Target, 5-hydroxyisourate hydrolase: MDEQTAERSHITTHILDTGTGRPASGVKATLEANSASGWQEIGSQITDADGRIKHLGPTQVEIGRYRISFETGDYFGKQGTETFFPAVSIEFYVSDVAEHYHVPLLISPFAYSTYRGS

Starting minibinder: HMSRAERRRERLKRELRRLARRMAALYAAGLRSAAARRRHIELFERFARTFRALVEEMQAGDEEDVDDFWDNFLFVQ

Predicted structure:
Amino acid sequence: MDEQTAERSHITTHILDTGTGRPASGVKATLEANSASGWQEIGSQITDADGRIKHLGPTQVEIGRYRISFETGDYFGKQGTETFFPAVSIEFYVSDVAEHYHVPLLISPFAYSTYRGS
Amino acid sequence: HMSRAERRRERLKRELRRLARRMAALYAAGLRSAAARRRHIELFERFARTFRALVEEMQAGDEEDVDDFWDNFLFVQ
């Protein structure tokens, strides 16, 4: 029942730049689904001013394995910041299609962390 | 009026804000040396552990305020 914004994708993310203490705006993320022929891209978007992607792929996905790849190297590079990571990729399962899957990312130039959000 | 669980969540949120301010200050001073980078990574690891504890605390209770924390996680002053 949530409502008027029924365009939210089944999989969403939110990125916090812990080095600045602010959301990481302008980070490109690519969502892929695993299939018999390998990984297939099913969505790509850039984080908004609040560091969120609300429309990353379909509004409904099937049970399976998924991967979000974040272009964090380009993000830090635009700031002139050296980083150890050219990109970050997070693989996860969707095991219940009735649940929403939020996969946030905490980044800094030399470390990152993820968890299953809500 | 706050429950014990809510008080614990608020303590974790305060610690996260404190760690983020320290990381931001260290980042603004530059990460030019291995020592500075190691110190920044140490603060990040404390932040990540504390953040995970907050998320677990919210999942163990009735919580939808992880998004509220993100929306109000601003240090603009």
């Amino acid at each position: 029942m949530d409502e008027q914004t029924a365009e939210r994708s089944h999989i969403t993310t939110h990125i916090l730049d812990t080095g600045t203490g602010r959301p990481a705006s302008g980070v490109k993320a690519t969502l892929e689904a695993n299939s018999a022929s390998g990984w297939q891209e099913i969505g790509s978007q850039i984080t908004d001013a609040d560091g969120r992607i609300k429309h990353l792929g379909p509004t409904q996905v099937e049970i399976g394995r998924y991967r979000i790849s974040f272009e964090t190297g380009d993000y830090f590079g635009k700031q002139g910041t050296e980083t150890f990571f050219p990109a970050v990729s997070i693989e996860f399962y969707v095991s219940d299609v009735a649940e929403h899957y939020h996969v946030p990312l905490l980044i800094s130039p030399f470390a990152y962390s993820t968890y299953r959000g809500s | 009026h706050m429950s014990r669980a809510e008080r614990r969540r608020e303590r974790l949120k305060r610690e996260l804000r404190r760690l983020a301010r320290r990381m931001a200050a260290l980042y603004a001073a530059g990460l030019r040396s291995a020592a500075a980078r190691r110190r920044h990574i140490e603060l990040f690891e404390r932040f990540a552990r504390t953040f995970r504890a907050l998320v677990e605390e919210m999942q163990a209770g009735d919580e939808e305020d992880v998004d509220d924390f993100w929306d109000n996680f601003l240090f603009v002053q």

All structures and binding outcomes described here were predicted by computation, not measured.

## Trial 1

Val76→Asp, in binder helix 3, ranked about level with the starting design, which remained the reference. Neither side chain made lasting contact with the target, which probably explains why the charge was tolerated. Elsewhere, binder Phe47 lost contact with target Leu106.

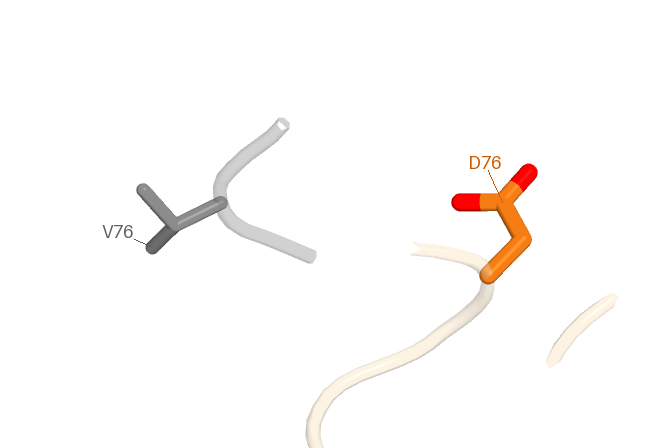
Val76→Asp with the old binder overlaid on the new pose, the old side chain gray and the new orange; target residues, otherwise blue, are too distant to appear. Each close-up shows one of several predicted models, with close polar atoms joined by dashes; the text counts only contacts that most of the models share.

## Trial 2

Asn72→Ala and Val76→Leu left the ranking essentially unchanged. Neither helix 3 position engaged the target consistently before or after, although nearby binder Phe73 gained contact with target Gly21.

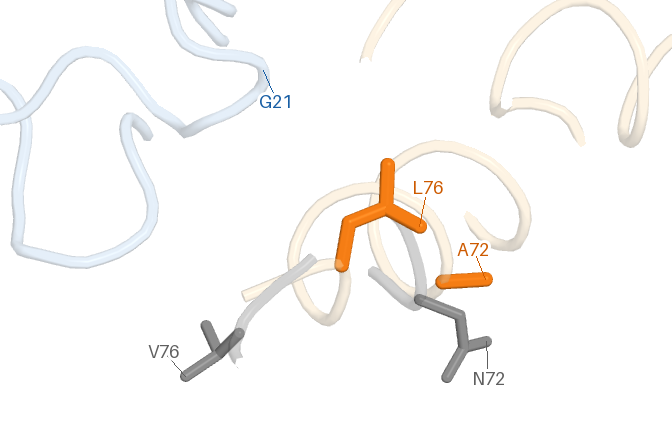
Asn72→Ala and Val76→Leu, with the old binder overlaid on the new pose and target Gly21 shown.

## Trial 3

Phe44→Trp, in helix 2, was disfavored by the calculation. The phenylalanine had nestled among target Thr18, Leu106, Ser108, Ala111, Tyr112 and Ser113. The mutant could not be placed reliably, perhaps because the indole was too large for this site.

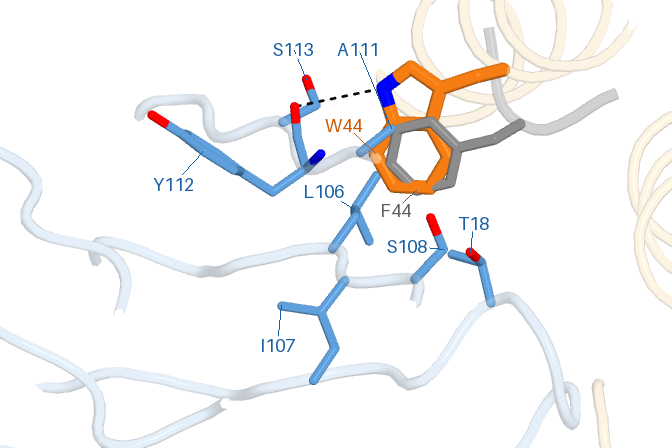
Phe44→Trp amid target Thr18, Leu106, Ser108, Tyr112 and Ser113.

## Trial 4

Met23→His with Phe44→Thr underperformed in silico. Met23, in helix 1, had rested against target Thr18, and the mutant's binding geometry was uncertain. Threonine may have left the Phe44 site underfilled, but the two mutations' effects could not be separated.

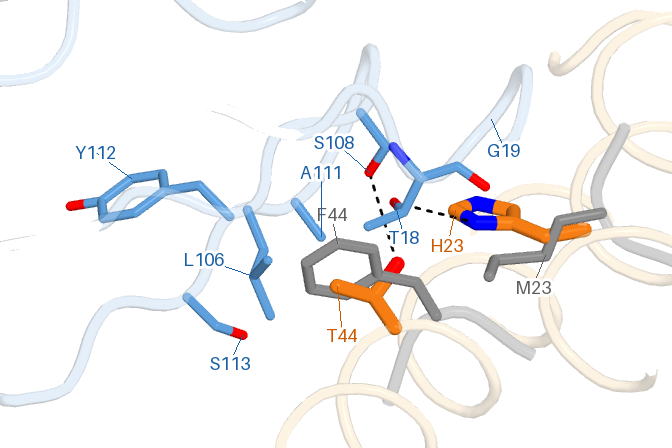
Met23→His and Phe44→Thr with target Thr18, Gly19, Leu106 and Ser108.

## Trial 5

Ala24→Val and Gln59→Tyr were together neither favored nor disfavored. In helix 1, valine met target Thr20, which alanine had only grazed. In helix 2, tyrosine lay against target Gly117 and Ser118, exchanging glutamine's hydrogen bond to the Arg116 backbone for one to the Ser118 backbone. The added packing brought no evident benefit.

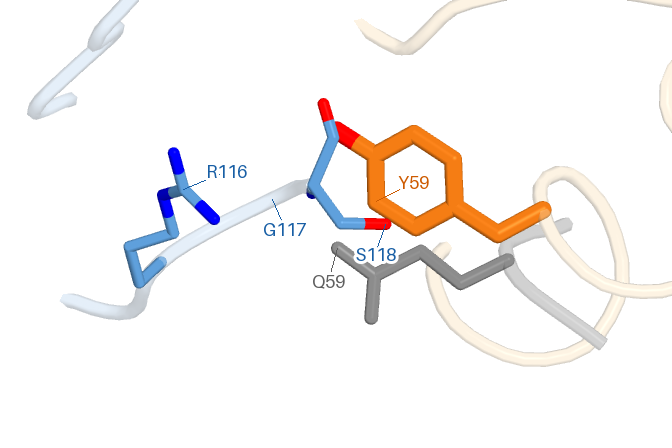
Gln59→Tyr beside target Arg116, Gly117 and Ser118.

## Trial 6

Met23→Tyr and Tyr27→Lys, both in helix 1, performed on a par with the reference. Tyr23 reached beyond target Thr18 to Gly19 and Ser108. Lys27 kept a hydrogen bond to target Gln79 and packing against Thr81, but gave up the Thr81 hydrogen bond and contact with Gly19, Thr20 and Pro109. Gains and losses may have cancelled.

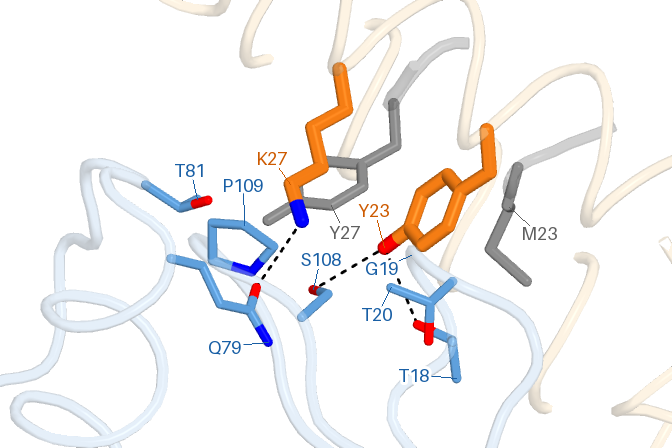
Met23→Tyr and Tyr27→Lys with target Thr18, Gly19, Gln79, Thr81 and Pro109.

## Trial 7

Trp70→Phe, in helix 3, made little difference to the ranking. Tryptophan had covered target His14, Leu16 and Leu106, whereas phenylalanine only brushed His14. Binder Leu31 gained contact with target Phe110, but the contacts did not clearly explain the tolerance.

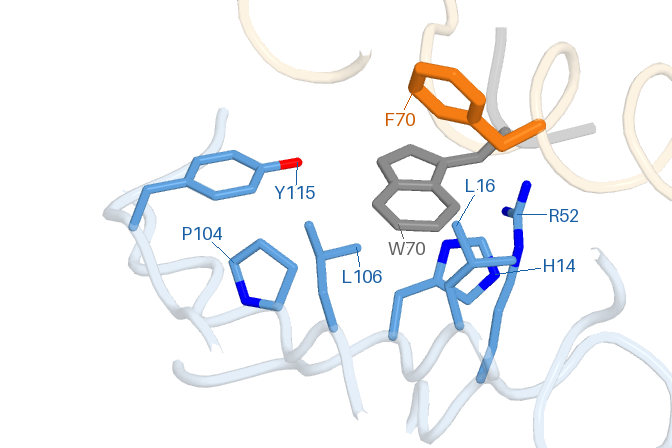
Trp70→Phe with target His14, Leu16 and Leu106.

## Trial 8

The helix 2 pair Arg37→Leu and Phe51→Tyr ranked lower, and no dependable complex emerged. Arg37 had formed a salt bridge with target Glu82 and leaned on Phe110, while Phe51 had contacted target Leu106 and Tyr115. Loss of the charge pair, a hydroxyl in a nonpolar contact, or both could have been responsible.

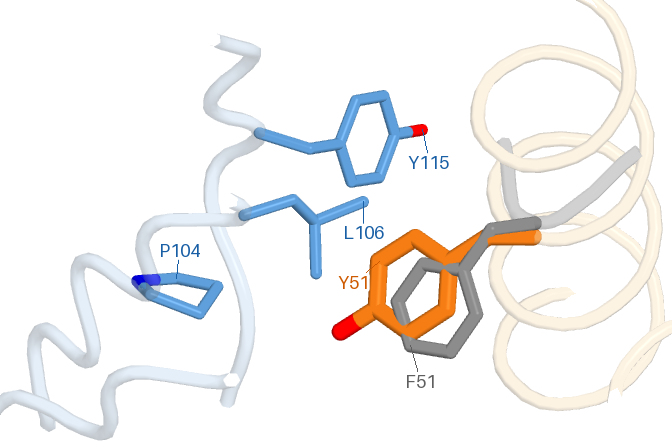
Phe51→Tyr with target Pro104, Leu106 and Tyr115.

## Trial 9

Tyr27→Phe with Phe44→Ile was inferior by the score, and the mutant's placement was unreliable. The first mutation removed the hydroxyl that presumably bonded to target Gln79 and Thr81; the second replaced a flat ring with a branched chain. Either might have caused the decline.

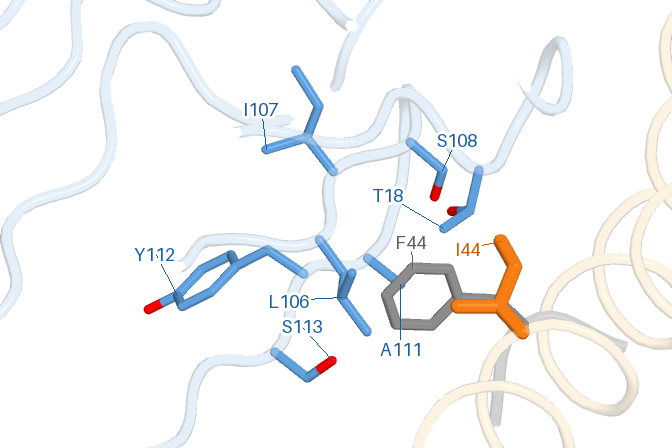
Phe44→Ile amid target Thr18, Leu106, Ser108, Tyr112 and Ser113.

## Trial 10

With His40→Asn and Phe44→His, both in helix 2, predicted affinity increased, and this design became the reference. His44 retained much of the phenylalanine's packing and added hydrogen bonds to target Thr18, Ser108 and Ser113. Asn40 bonded to target Ser108 and the Phe110 backbone, where histidine had hardly reached the surface. Binder Tyr27 also gained a hydrogen bond to target Asp17. A compact polar ring plausibly suited the hydroxyl-lined site, although neither mutation was tested alone.

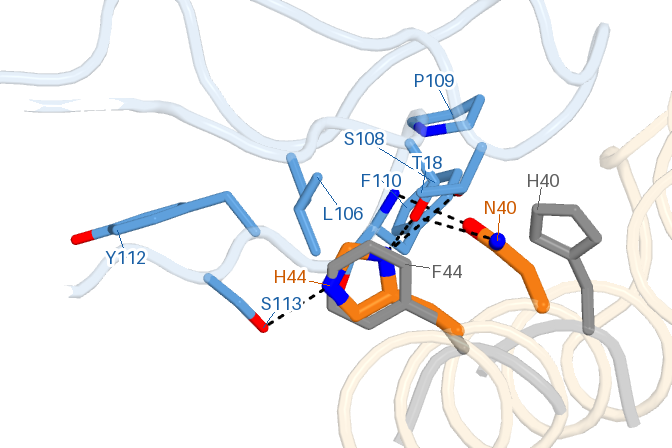
His40→Asn and Phe44→His with target Thr18, Ser108, Phe110 and Ser113.

## Trial 11

Phe73→Met, in helix 3, ranked alongside the new reference and was not retained. Marginal contact with target Arg22 gave way to packing against Leu16. Other binder residues already touched that leucine, so methionine may have added little.

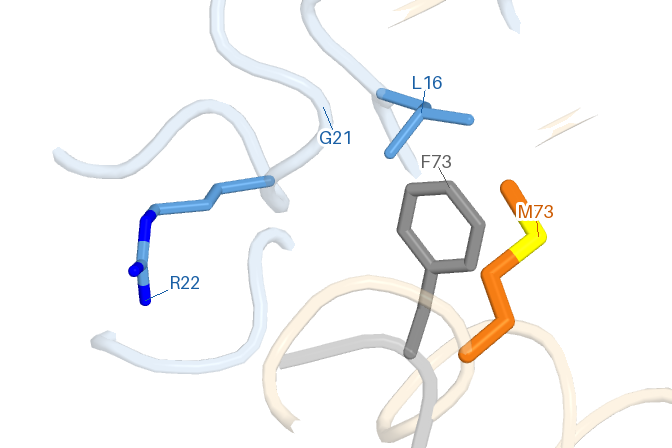
Phe73→Met near target Leu16, Gly21 and Arg22.

## Trial 12

Tyr27→Arg outperformed the reference in silico and was carried forward. Arginine replaced the hydrogen bond to target Asp17 with a salt bridge, bonded to Gln79 and lay along Thr81 and Pro109. The charge pair probably outweighed the hydrogen bonds lost from binder Asn40 to target Ser108 and from binder His44 to target Thr18. Lysine, in the different background of trial 6, had formed no such bridge, suggesting that reach and geometry mattered as well as charge.

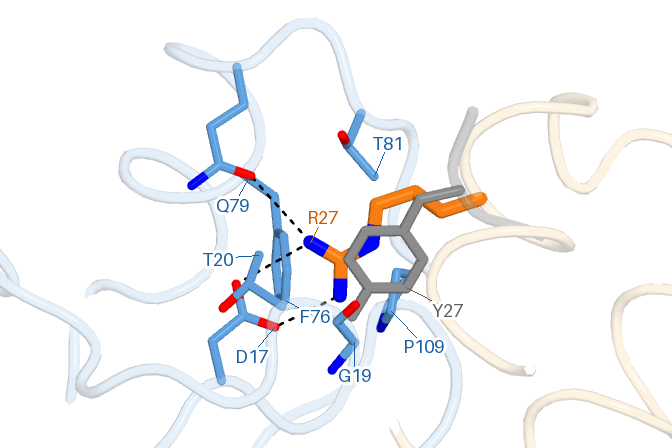
Tyr27→Arg with target Asp17, Gln79, Thr81 and Pro109.

## Trial 13

The calculation favored Met23→Leu with Val66→Ala, and both entered the reference. Leucine touched target Thr18 as methionine had, and position 66, in helix 3, had no persistent target contact in either form. Elsewhere, binder Ile41 gained contact with target Ala111, and binder Trp70 with target Leu106. Alanine's helix propensity or leucine's lower flexibility may have helped seat the binder, but the local contacts did not explain the gain.

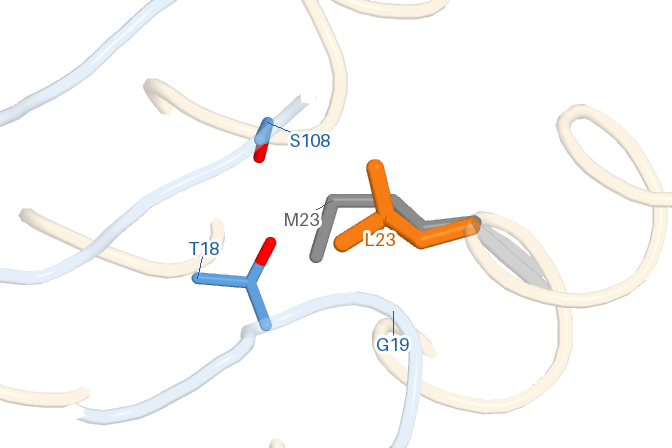
Met23→Leu beside target Thr18, Gly19 and Ser108.

## Trial 14

Asp67→Glu and Trp70→Phe, both in helix 3, left predicted affinity about the same. Glu67 kept a backbone hydrogen bond with target Arg52 but lost aspartate's bonds to His102 and Tyr115. Phe70 contacted target His14 without reaching Leu16 or Leu106. Why these losses cost so little was unclear.

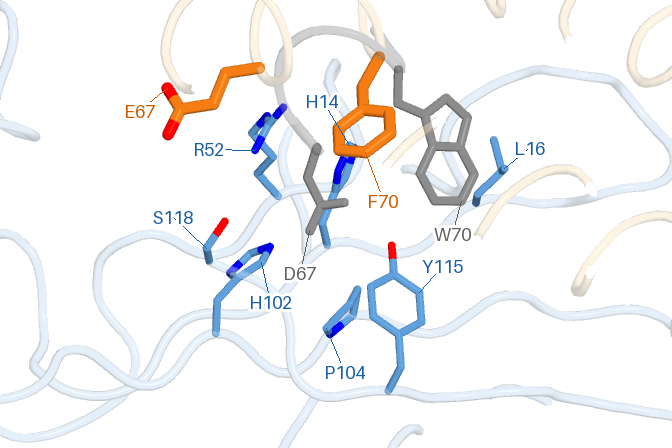
Asp67→Glu and Trp70→Phe with target His14, Leu16, Arg52, His102 and Tyr115.

## Trial 15

Arg37→Tyr with Trp70→Leu ranked far lower. Tyr37 stayed against target Phe110 but lost the Glu82 salt bridge, while Leu70 kept none of tryptophan's contacts with target His14, Leu16 and Leu106. Given trial 8 and the tolerance of Phe70, the charge at 37, an aromatic ring at 70, or both appeared important.

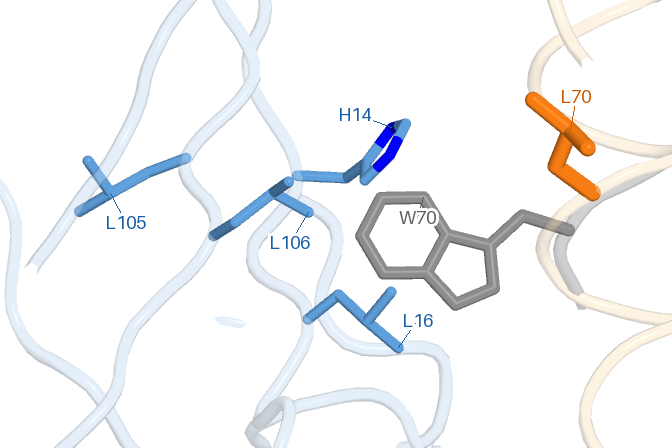
Trp70→Leu with target His14, Leu16, Leu105 and Leu106.

## Trial 16

Ile41→Val with Asp67→Glu was roughly equivalent by the score, and the reference stood. Valine, in helix 2, kept contact with target Phe110 but not Ala111. Here Glu67 formed a salt bridge with target Arg52 and hydrogen bonds to His14, His102 and Tyr115. The contrast with trial 14 suggested that glutamate could adopt different arrangements without clear advantage.

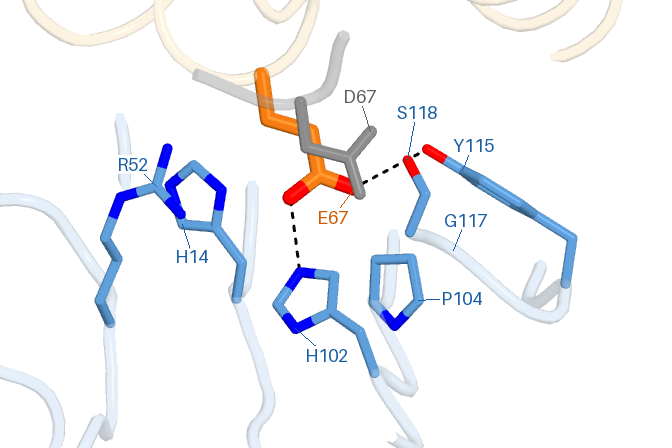
Asp67→Glu with target His14, Arg52, His102, Pro104 and Tyr115.

## Final design and target preferences

The best design, from trial 13, carried Met23→Leu, Tyr27→Arg, His40→Asn, Phe44→His and Val66→Ala. It ranked far higher than the starting design, and its interface was predicted with confidence.

Final sequence: HMSRAERRRERLKRELRRLARRLAALRAAGLRSAAARRRNIELHERFARTFRALVEEMQAGDEEDADDFWDNFLFVQ

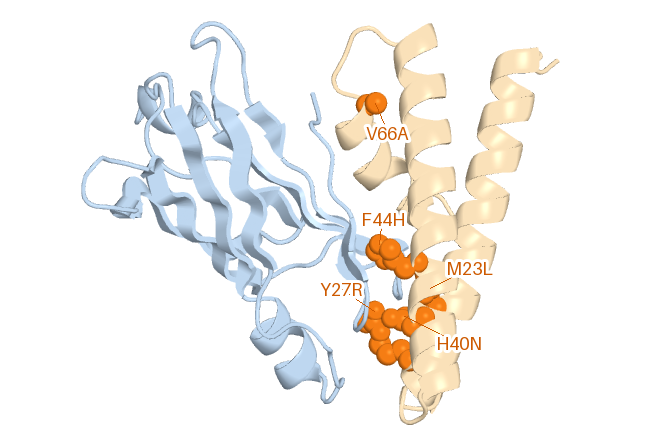
The final complex, with the target pale blue, the binder pale orange and the side chains that differ from the start as orange spheres.

The predictions favored a compact ring at binder position 44, best of all histidine bonding to target Ser108 and Ser113, accompanied by binder Asn40 at the target's Phe110 backbone. They also favored arginines at 27 and 37, paired with target Asp17 and Glu82, respectively. Only Arg27 was isolated as an improvement.

Nonpolar side chains supported these polar contacts: binder Leu23 and Phe47 at target Thr18, binder Leu31 and Ile41 at target Phe110, and binder Phe51 at target Leu106 and Tyr115. In helix 3, position 70 accepted tryptophan or phenylalanine near target His14, and acidic residues at 67, 68 and 71 faced target Arg52.

The calculation disfavored tryptophan at 44. It also disfavored designs with threonine or isoleucine there, without Arg37, or with Leu70 or Tyr51, although each of these came with a second mutation. Changes at 72 and 76, and extra packing at 24, 59 and 73, offered no clear predicted gain.